# Mutating a minibinder against a Massilia choice-of-anchor K protein

Our target is a choice-of-anchor K domain-containing protein from Massilia: MFTLRSAISAMTLAASMIFTAGVASAGPAVIGYSNGNFSNMSCGWLGGCSTNDTEEGNDSQMEWGSLFGTGSTLTAIKRDWEFDSPKEGAVLAELQWSNASTSAWTTPPVFSALYNLSIGFTSPANAEDSEQFNLTIFNVLNNLGDVLLGLQFADLANLSFDLGDVSVSNLRYQLASGPGSFEHNIWYNPENRVSTLYIMADFTDQSVAEVPEPTSLALLGLGLFGVGMLRRRRG

We start from this 73-residue minibinder: MFLTDSEKEEKKQQLEAMKESVIAAMQELAKQFQEYEKGHHHHHDYDVELRFKAIAEELVEEYHEIREELAEL

In silico complex, binder last:
Amino acid sequence: MFTLRSAISAMTLAASMIFTAGVASAGPAVIGYSNGNFSNMSCGWLGGCSTNDTEEGNDSQMEWGSLFGTGSTLTAIKRDWEFDSPKEGAVLAELQWSNASTSAWTTPPVFSALYNLSIGFTSPANAEDSEQFNLTIFNVLNNLGDVLLGLQFADLANLSFDLGDVSVSNLRYQLASGPGSFEHNIWYNPENRVSTLYIMADFTDQSVAEVPEPTSLALLGLGLFGVGMLRRRRG
Amino acid sequence: MFLTDSEKEEKKQQLEAMKESVIAAMQELAKQFQEYEKGHHHHHDYDVELRFKAIAEELVEEYHEIREELAEL
């Protein structure tokens, strides 16, 4: 009699400990990095367009409208991260757009470039993937100062990472707090503002998800459904 | 202007629909520019690029105005 009560209590406690441990304990460390660069700027041969690295951070940057002053820039900020899974909304990549007043004489009103993104992990497993994005920049010069980057991003679903016991999901764009907007792959930034765009993902610990026995739960569900059907037939 | 809650909601829906139309037009303009670049590897047909600029300016101005009106509600 005590043995049966002890066995029931142990199974209940074990189930509770498994759920509690999975929720309360930190999962594997996630360690990685991102790099970006720009290529194939189509913004003319008269000058005021260039690709370069920033002095601070050595980040890849494209610049336009700079022949006669400070130009507009798009910077691929290098990121390194280290966190424990699970984590919702981890920033994997960062683009920073400084929208300055530009001269119509030095930059075409619409031009294109390639944004090349590389994301890598060293923990919990080695994984790396890359993607190339076609950018179309609408260099609008008016007193309202509204410059539209028509960013045509390839589907983020082309990026995939096998991290073993950690699942990476829900890759998405997220505008950081501050000026501008990002919707339908259109990035808007007012004149004389700096806007920041993140690529984010969610990380879940797959080792915690092994606790349930789906077959047994499915059988219980079918059983409950069957009981319900018998009651309706009788009632 | 002082609007009722119902009138504010109706105006918000109209502005959101206009914004979606402007966004779709910007996406189409970007697609057309991509096709232009594929057909003109030199990228210096100045008359065509001025037309793209004029359309882009109009769309960006409309988008900005819609955003400002939405913020005032």
């Amino acid at each position: 009699m005590f043995t049966l009560r002890s066995a029931i209590s142990a199974m209940t406690l074990a189930a509770s400990m498994i759920f509690t441990a999975g929720v309360a304990s930190a999962g594997p460390a996630v360690i990685g990095y991102s790099n970006g660069n720009f290529s194939n700027m189509s913004c003319g041969w008269l000058g005021g367009c260039s690709t370069n690295d920033t002095e601070e951070g050595n980040d890849s940057q494209m610049e336009w409208g700079s022949l006669f002053g400070t130009g507009s820039t798009l910077t691929a900020i290098k990121r390194d991260w280290e966190f424990d899974s699970p984590k919702e909304g981890a920033v994997l990549a960062e683009l920073q757009w400084s929208n300055a007043s530009t001269s119509a004489w030095t930059t075409p009103p619409v031009f294109s470039a390639l944004y090349n993104l590389s994301i890598g992990f060293t923990s919990p497993a080695n994984a790396e993937d890359s993607e190339q994005f076609n950018l179309t920049i609408f260099n609008v010069l008016n007193n309202l100062g509204d410059v539209l980057l028509g960013l045509q991003f390839a589907d983020l679903a082309n990026l995939s990472f096998d991290l073993g016991d950690v699942s990476v999901s829900n890759l998405r764009y997220q505008l950081a707090s501050g000026p501008g907007s990002f919707e339908h792959n259109i990035w808007y930034n007012p004149e004389n503002r700096v806007s920041t765009l993140y690529i984010m993902a969610d990380f879940t610990d797959q080792s915690v998800a092994e606790v349930p026995e789906p077959t047994s739960l499915a059988l219980l569900g079918l059983g409950l459904f069957g009981v319900g059907m018998l009651r309706r037939r009788r009632g | 202007m002082f609007l009722t809650d119902s009138e504010k909601e109706e105006k918000k829906q109209q502005l959101e629909a206009m914004k979606e139309s402007v966004i779709a037009a910007m996406q189409e303009l970007a697609k057309q520019f991509q096709e232009y670049e594929k057909g003109h590897h030199h990228h210096h047909d100045y008359d065509v690029e001025l037309r793209f600029k004029a359309i882009a300016e109009e769309l960006v101005e409309e988008y900005h105005e819609i955003r400002e009106e939405l913020a005032e509600l």

The binder lays two helices across the target's strands and adjoining loops. There the target offers hydrophobic side chains, including Val110, Phe138, Val140 and Ile186, alongside polar ones such as Ser112, Gln152 and Glu183.

Every structure and outcome here is a computed prediction, untested by experiment. We compare each mutant with the parent, the best design so far.

## H43S

We begin in a binder loop, where His43 has no lasting contact with the target. Serine is predicted to be neutral, so the parent stays. Ser43 is equally detached, which probably explains the indifference, although binder Val60 picks up target Leu144.

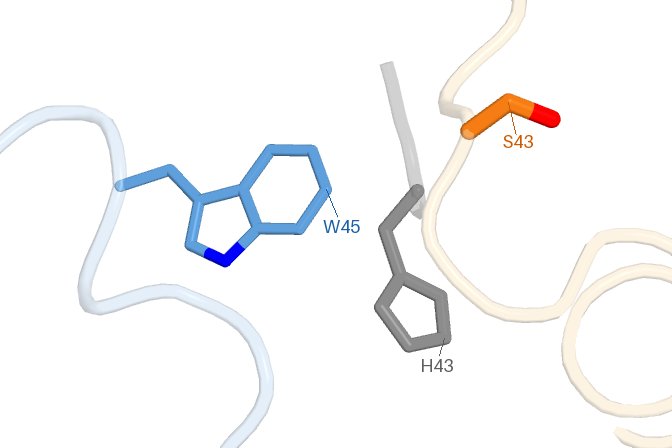
H43S near target Trp45, with the old binder laid onto the new pose, the old side chain gray, the new one orange and the target residue blue. The close-ups each come from a single predicted structure, whose polar contacts are dashed; the text counts only contacts that most of the models share.

## F33E

On helix 1, binder Phe33 rests against target Val110 and Phe111. Glutamate is predicted to be tolerated, but is not kept. The pose shifts, and Glu33 retains those contacts while hydrogen bonding to target Ser42 and Ser112. Losses may cancel that gain: binder Glu37 gives up its bond to target Ser42, and binder Gln27 its bond to the target backbone.

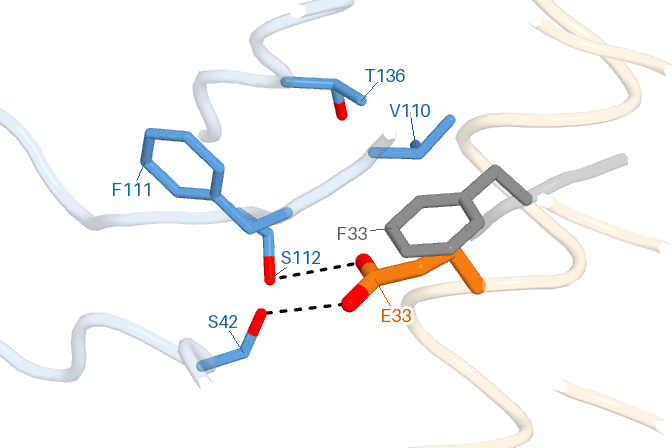
F33E with target Ser42, Val110, Phe111 and Ser112.

## E57A

Over on helix 2, binder Glu57 leans on target Val140. Trimming it to alanine leaves predicted affinity about level, and the parent stands. Alanine reaches the same valine, suggesting that the carboxylate adds little.

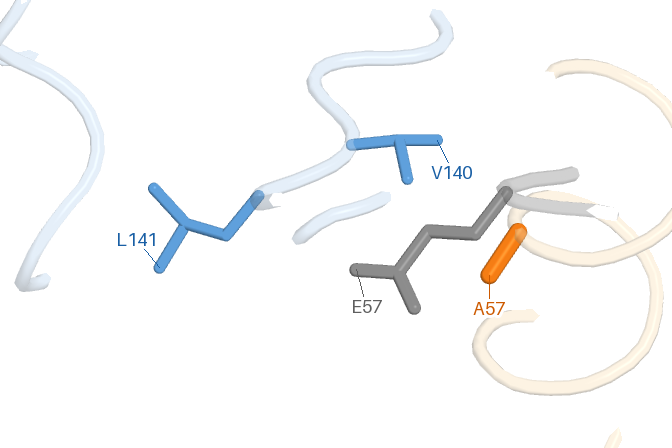
E57A beside target Val140 and Leu141.

## Q34Y

Binder Gln34, on helix 1, hydrogen bonds to target Gln152. What about tyrosine? The mutation is predicted to be neutral, and we leave it behind. The ring lies against target Asn134, perhaps an even trade for the lost bond.

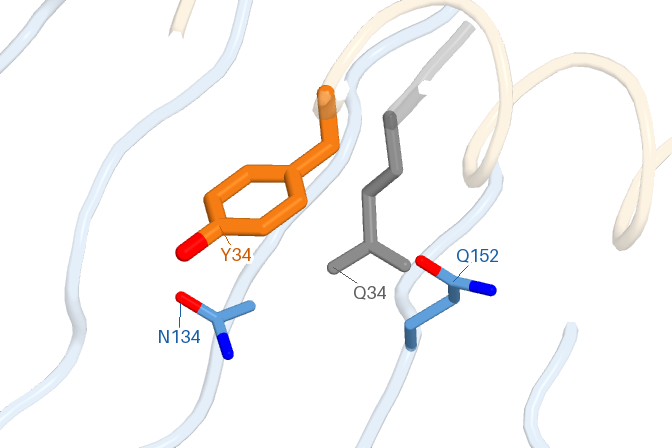
Q34Y with target Asn134 and Gln152.

## E61L

Leucine now replaces binder Glu61, a helix 2 residue that hydrogen bonds to target Asn142. This is predicted to be tolerated, without displacing the parent. In a shifted pose, leucine meets target Leu144. That hydrophobic contact may offset losing the original bond and another between binder His64 and target Asp146.

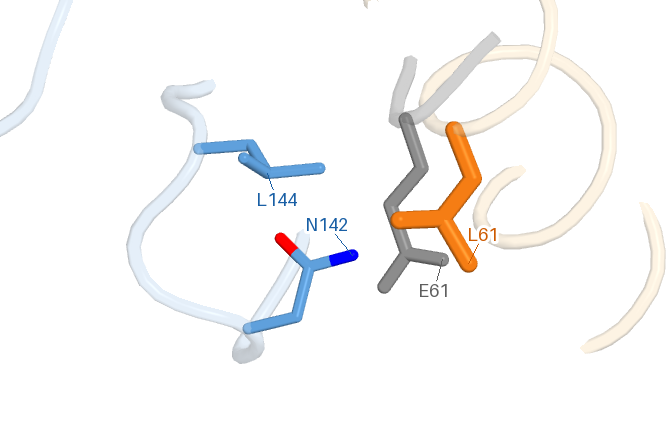
E61L beside target Asn142 and Leu144.

## A30K

Binder Ala30 sits on helix 1, against target Thr136. With lysine here, the mutant is predicted to bind more weakly and is dropped. No reliable pose emerges, so we can only infer that a long, charged side chain fits poorly where a methyl group meets the strand.

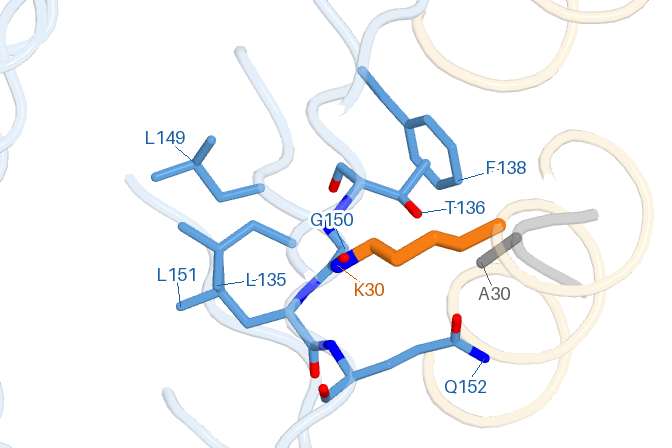
A30K laid onto the parent's pose, with target residues including Thr136, Phe138 and Leu149.

## E49I

Binder Glu49, on helix 2, has no consistent partner on the target. Isoleucine is predicted to be deleterious, so we keep the parent. The mutant cannot be placed with confidence, and contacts do not explain the loss.

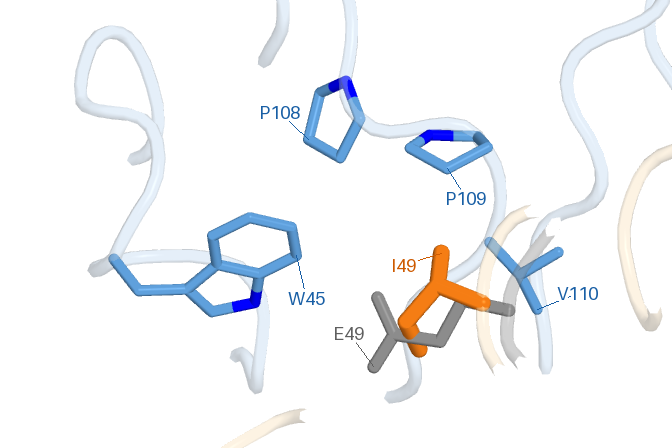
E49I with target Trp45, Pro108, Pro109 and Val110.

## E49Q

The same unengaged Glu49 now becomes glutamine. Predicted affinity is about the same, and the parent remains. The pose shifts, with Gln49 just grazing target Pro108, Pro109 and Val110. Taken together, the two mutants suggest that the charge is dispensable, but that a polar, helix-friendly residue suits this position better than a branched hydrophobic one.

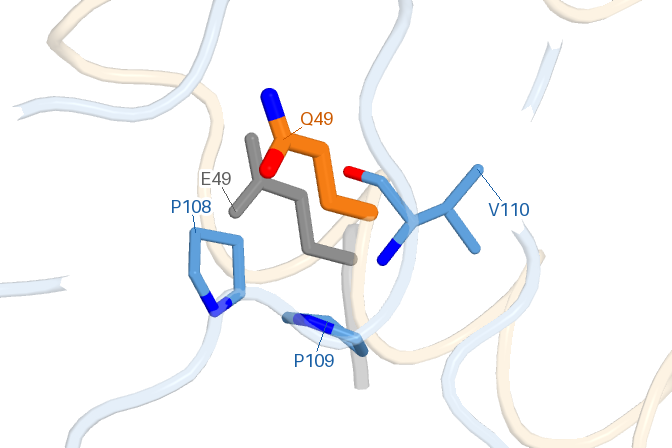
E49Q near target Pro108, Pro109 and Val110.

## K31R

Binder Lys31, on helix 1, only brushes target Gln152. Arginine is predicted to be neutral and is not adopted. Its contact is just as faint, as we might expect of a conservative change at the margin. Elsewhere, binder His64 loses its bond to target Asp146.

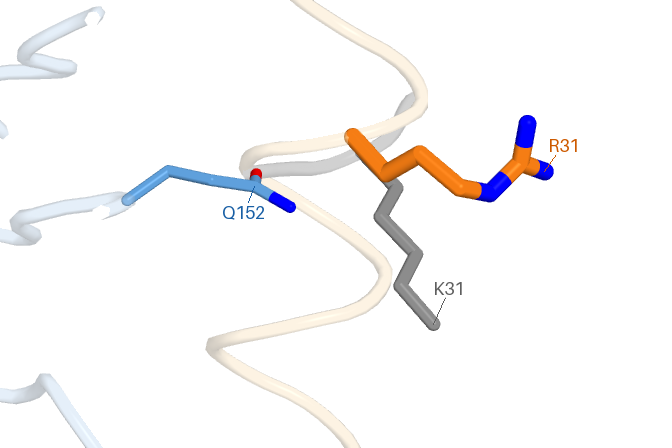
K31R beside target Gln152.

## Q27H

One turn away, binder Gln27 hydrogen bonds to the backbone of target His184 and touches target Ile186. With histidine, the mutant is predicted to bind more tightly, and it becomes our parent.

His27 preserves both interactions and also lies against target Asn185, although the bond from binder His64 to target Asp146 disappears. The likely advantage is that a flat, rigid ring offers more packing surface while still supplying the hydrogen bond.

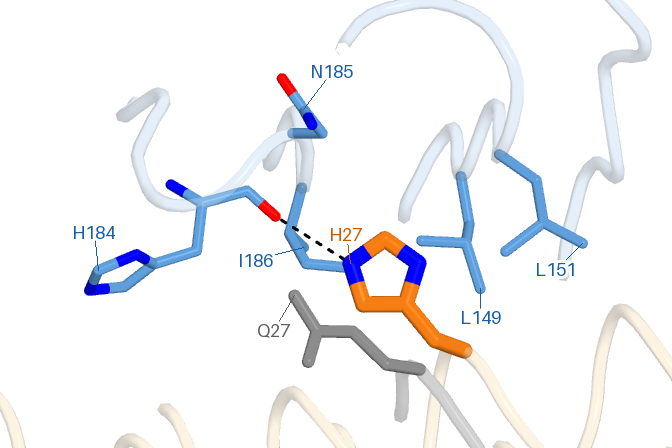
Q27H with target Leu149, Leu151, His184, Asn185 and Ile186.

## L50M

Binder Leu50, on helix 2, makes no persistent contact with the target. Methionine is predicted to be beneficial, making Q27H+L50M the parent. Met50 does not engage the target either, so the contacts leave this gain unexplained.

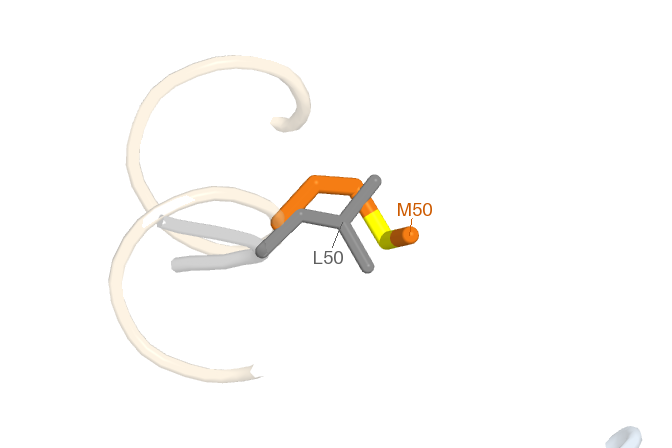
L50M, with no target residue near enough to draw.

## R67F

Toward the end of helix 2, binder Arg67 lies against target Tyr188. Phenylalanine is predicted to be severely damaging, and we discard it. There is no trustworthy pose to inspect, but a rigid ring may be unable to replace arginine's flexible reach and polar tip.

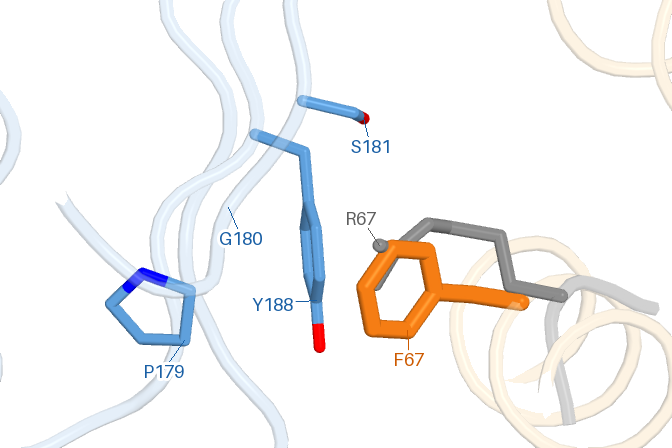
R67F with target Pro179, Gly180, Ser181 and Tyr188.

## R67V

Suppose valine instead replaces binder Arg67 beside target Tyr188. Predicted affinity is far lower, so arginine stays. Val67 holds no stable contact with the target. Since both a large and a small hydrophobic residue fare badly, this position probably needs length and polarity together.

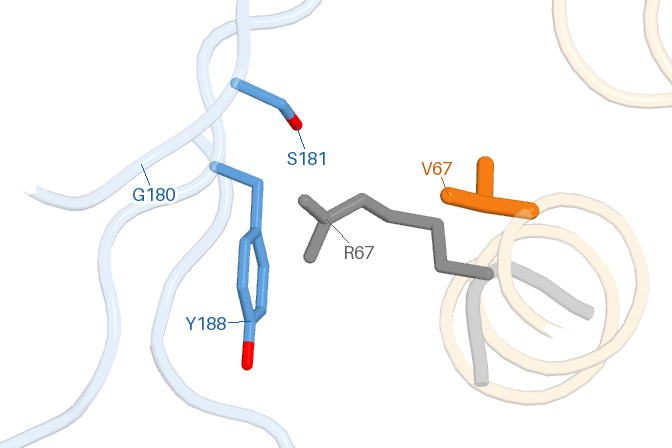
R67V with target Gly180, Ser181 and Tyr188.

## V60I

Binder Val60, midway along helix 2, nestles among target Phe138, Val140 and Val147 in the current parent. Isoleucine adds a single carbon. It is predicted to be deleterious, and we retain valine. Ile60 still meets target Phe138 and Val140 but loses Val147, suggesting that this hydrophobic patch is particular about shape.

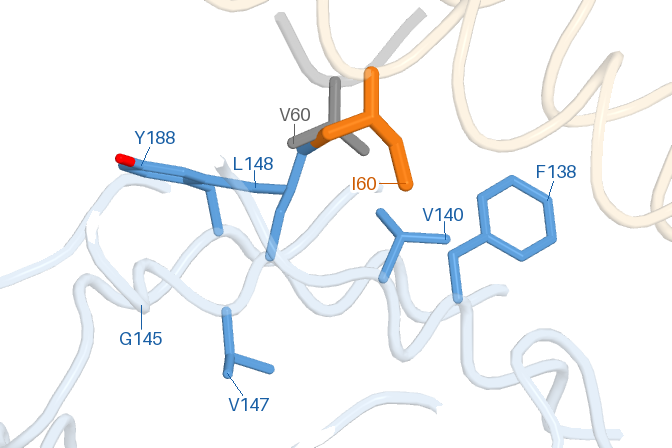
V60I among target residues including Phe138, Val140 and Val147.

## K53E

Binder Lys53, also on helix 2, contacts target Pro109. Glutamate reverses its charge. The mutation is predicted to be highly advantageous, and Q27H+L50M+K53E becomes the parent.

Glu53 still touches that proline, while on the other helix binder Gln34 gains a hydrogen bond to the backbone of target Leu135. A shorter side chain or altered electrostatics may help the binder settle, but no new salt bridge appears, and the local contacts do not explain so large a gain.

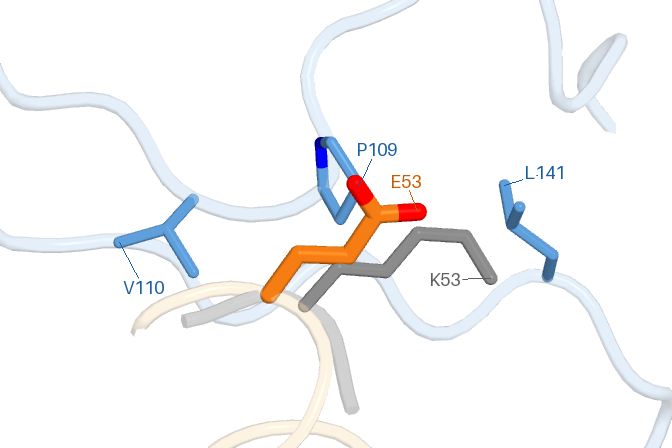
K53E with target Pro109, Val110 and Leu141.

## F52L

Next door, binder Phe52 makes only glancing contact with target Val110. The leucine mutant is predicted to bind far more weakly, and the parent stays.

Leu52 still skims that valine, and binder Met26 gains target Ile186. However, binder Glu20 loses touch with target His184, and binder His27 and Gln34 lose hydrogen bonds to target Gln152 and the Asn134 backbone, respectively. Those losses all lie on helix 1, so the phenylalanine may help hold the helices in register.

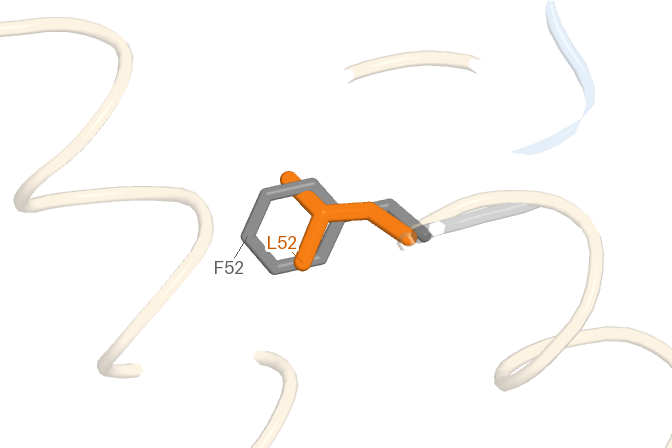
F52L, with no target residue within drawing range.

## The resulting design: Q27H+L50M+K53E

Our best design has far higher predicted affinity than the start, with a confidently modelled interface: MFLTDSEKEEKKQQLEAMKESVIAAMHELAKQFQEYEKGHHHHHDYDVEMRFEAIAEELVEEYHEIREELAEL

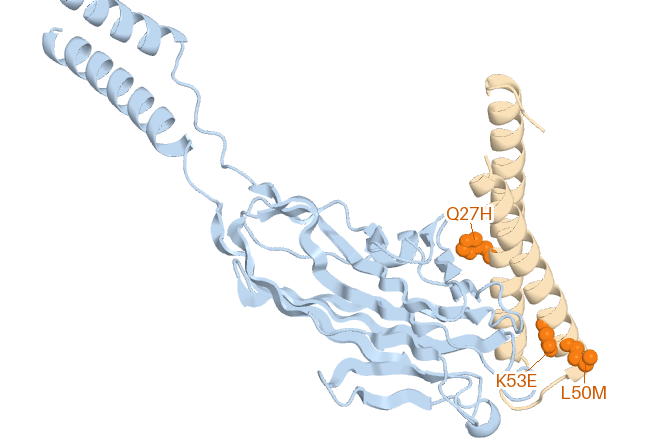
The whole complex, with the target pale blue, the binder pale orange and the Q27H+L50M+K53E side chains as orange spheres.

So what does this target want? The predictions favor a closely fitted hydrophobic center. Binder Met26, Leu29, Ala56 and Val60 gather around target Phe138, while binder Ile23 covers target Ile186. Compact residues suit binder positions 30 and 60.

Around that center, they favor polar side chains that also pack. Binder His27 bonds to target Gln152 and the His184 backbone, and binder Tyr63 and Arg67 both bond to target Ser181 while resting on target Tyr188. Binder Lys19 forms a salt bridge with target Glu183. Glutamate is strongly preferred to lysine at binder position 53, and binder Met50 and Phe52 matter despite little or no direct contact.

Binder positions 31, 33, 34, 43, 57 and 61 each accept the one substitution tried, at least in the starting design. The predictions advise against lysine at binder position 30, isoleucine at 49 or 60, shrinking Phe52 to leucine, and trading Arg67 for a hydrophobic side chain.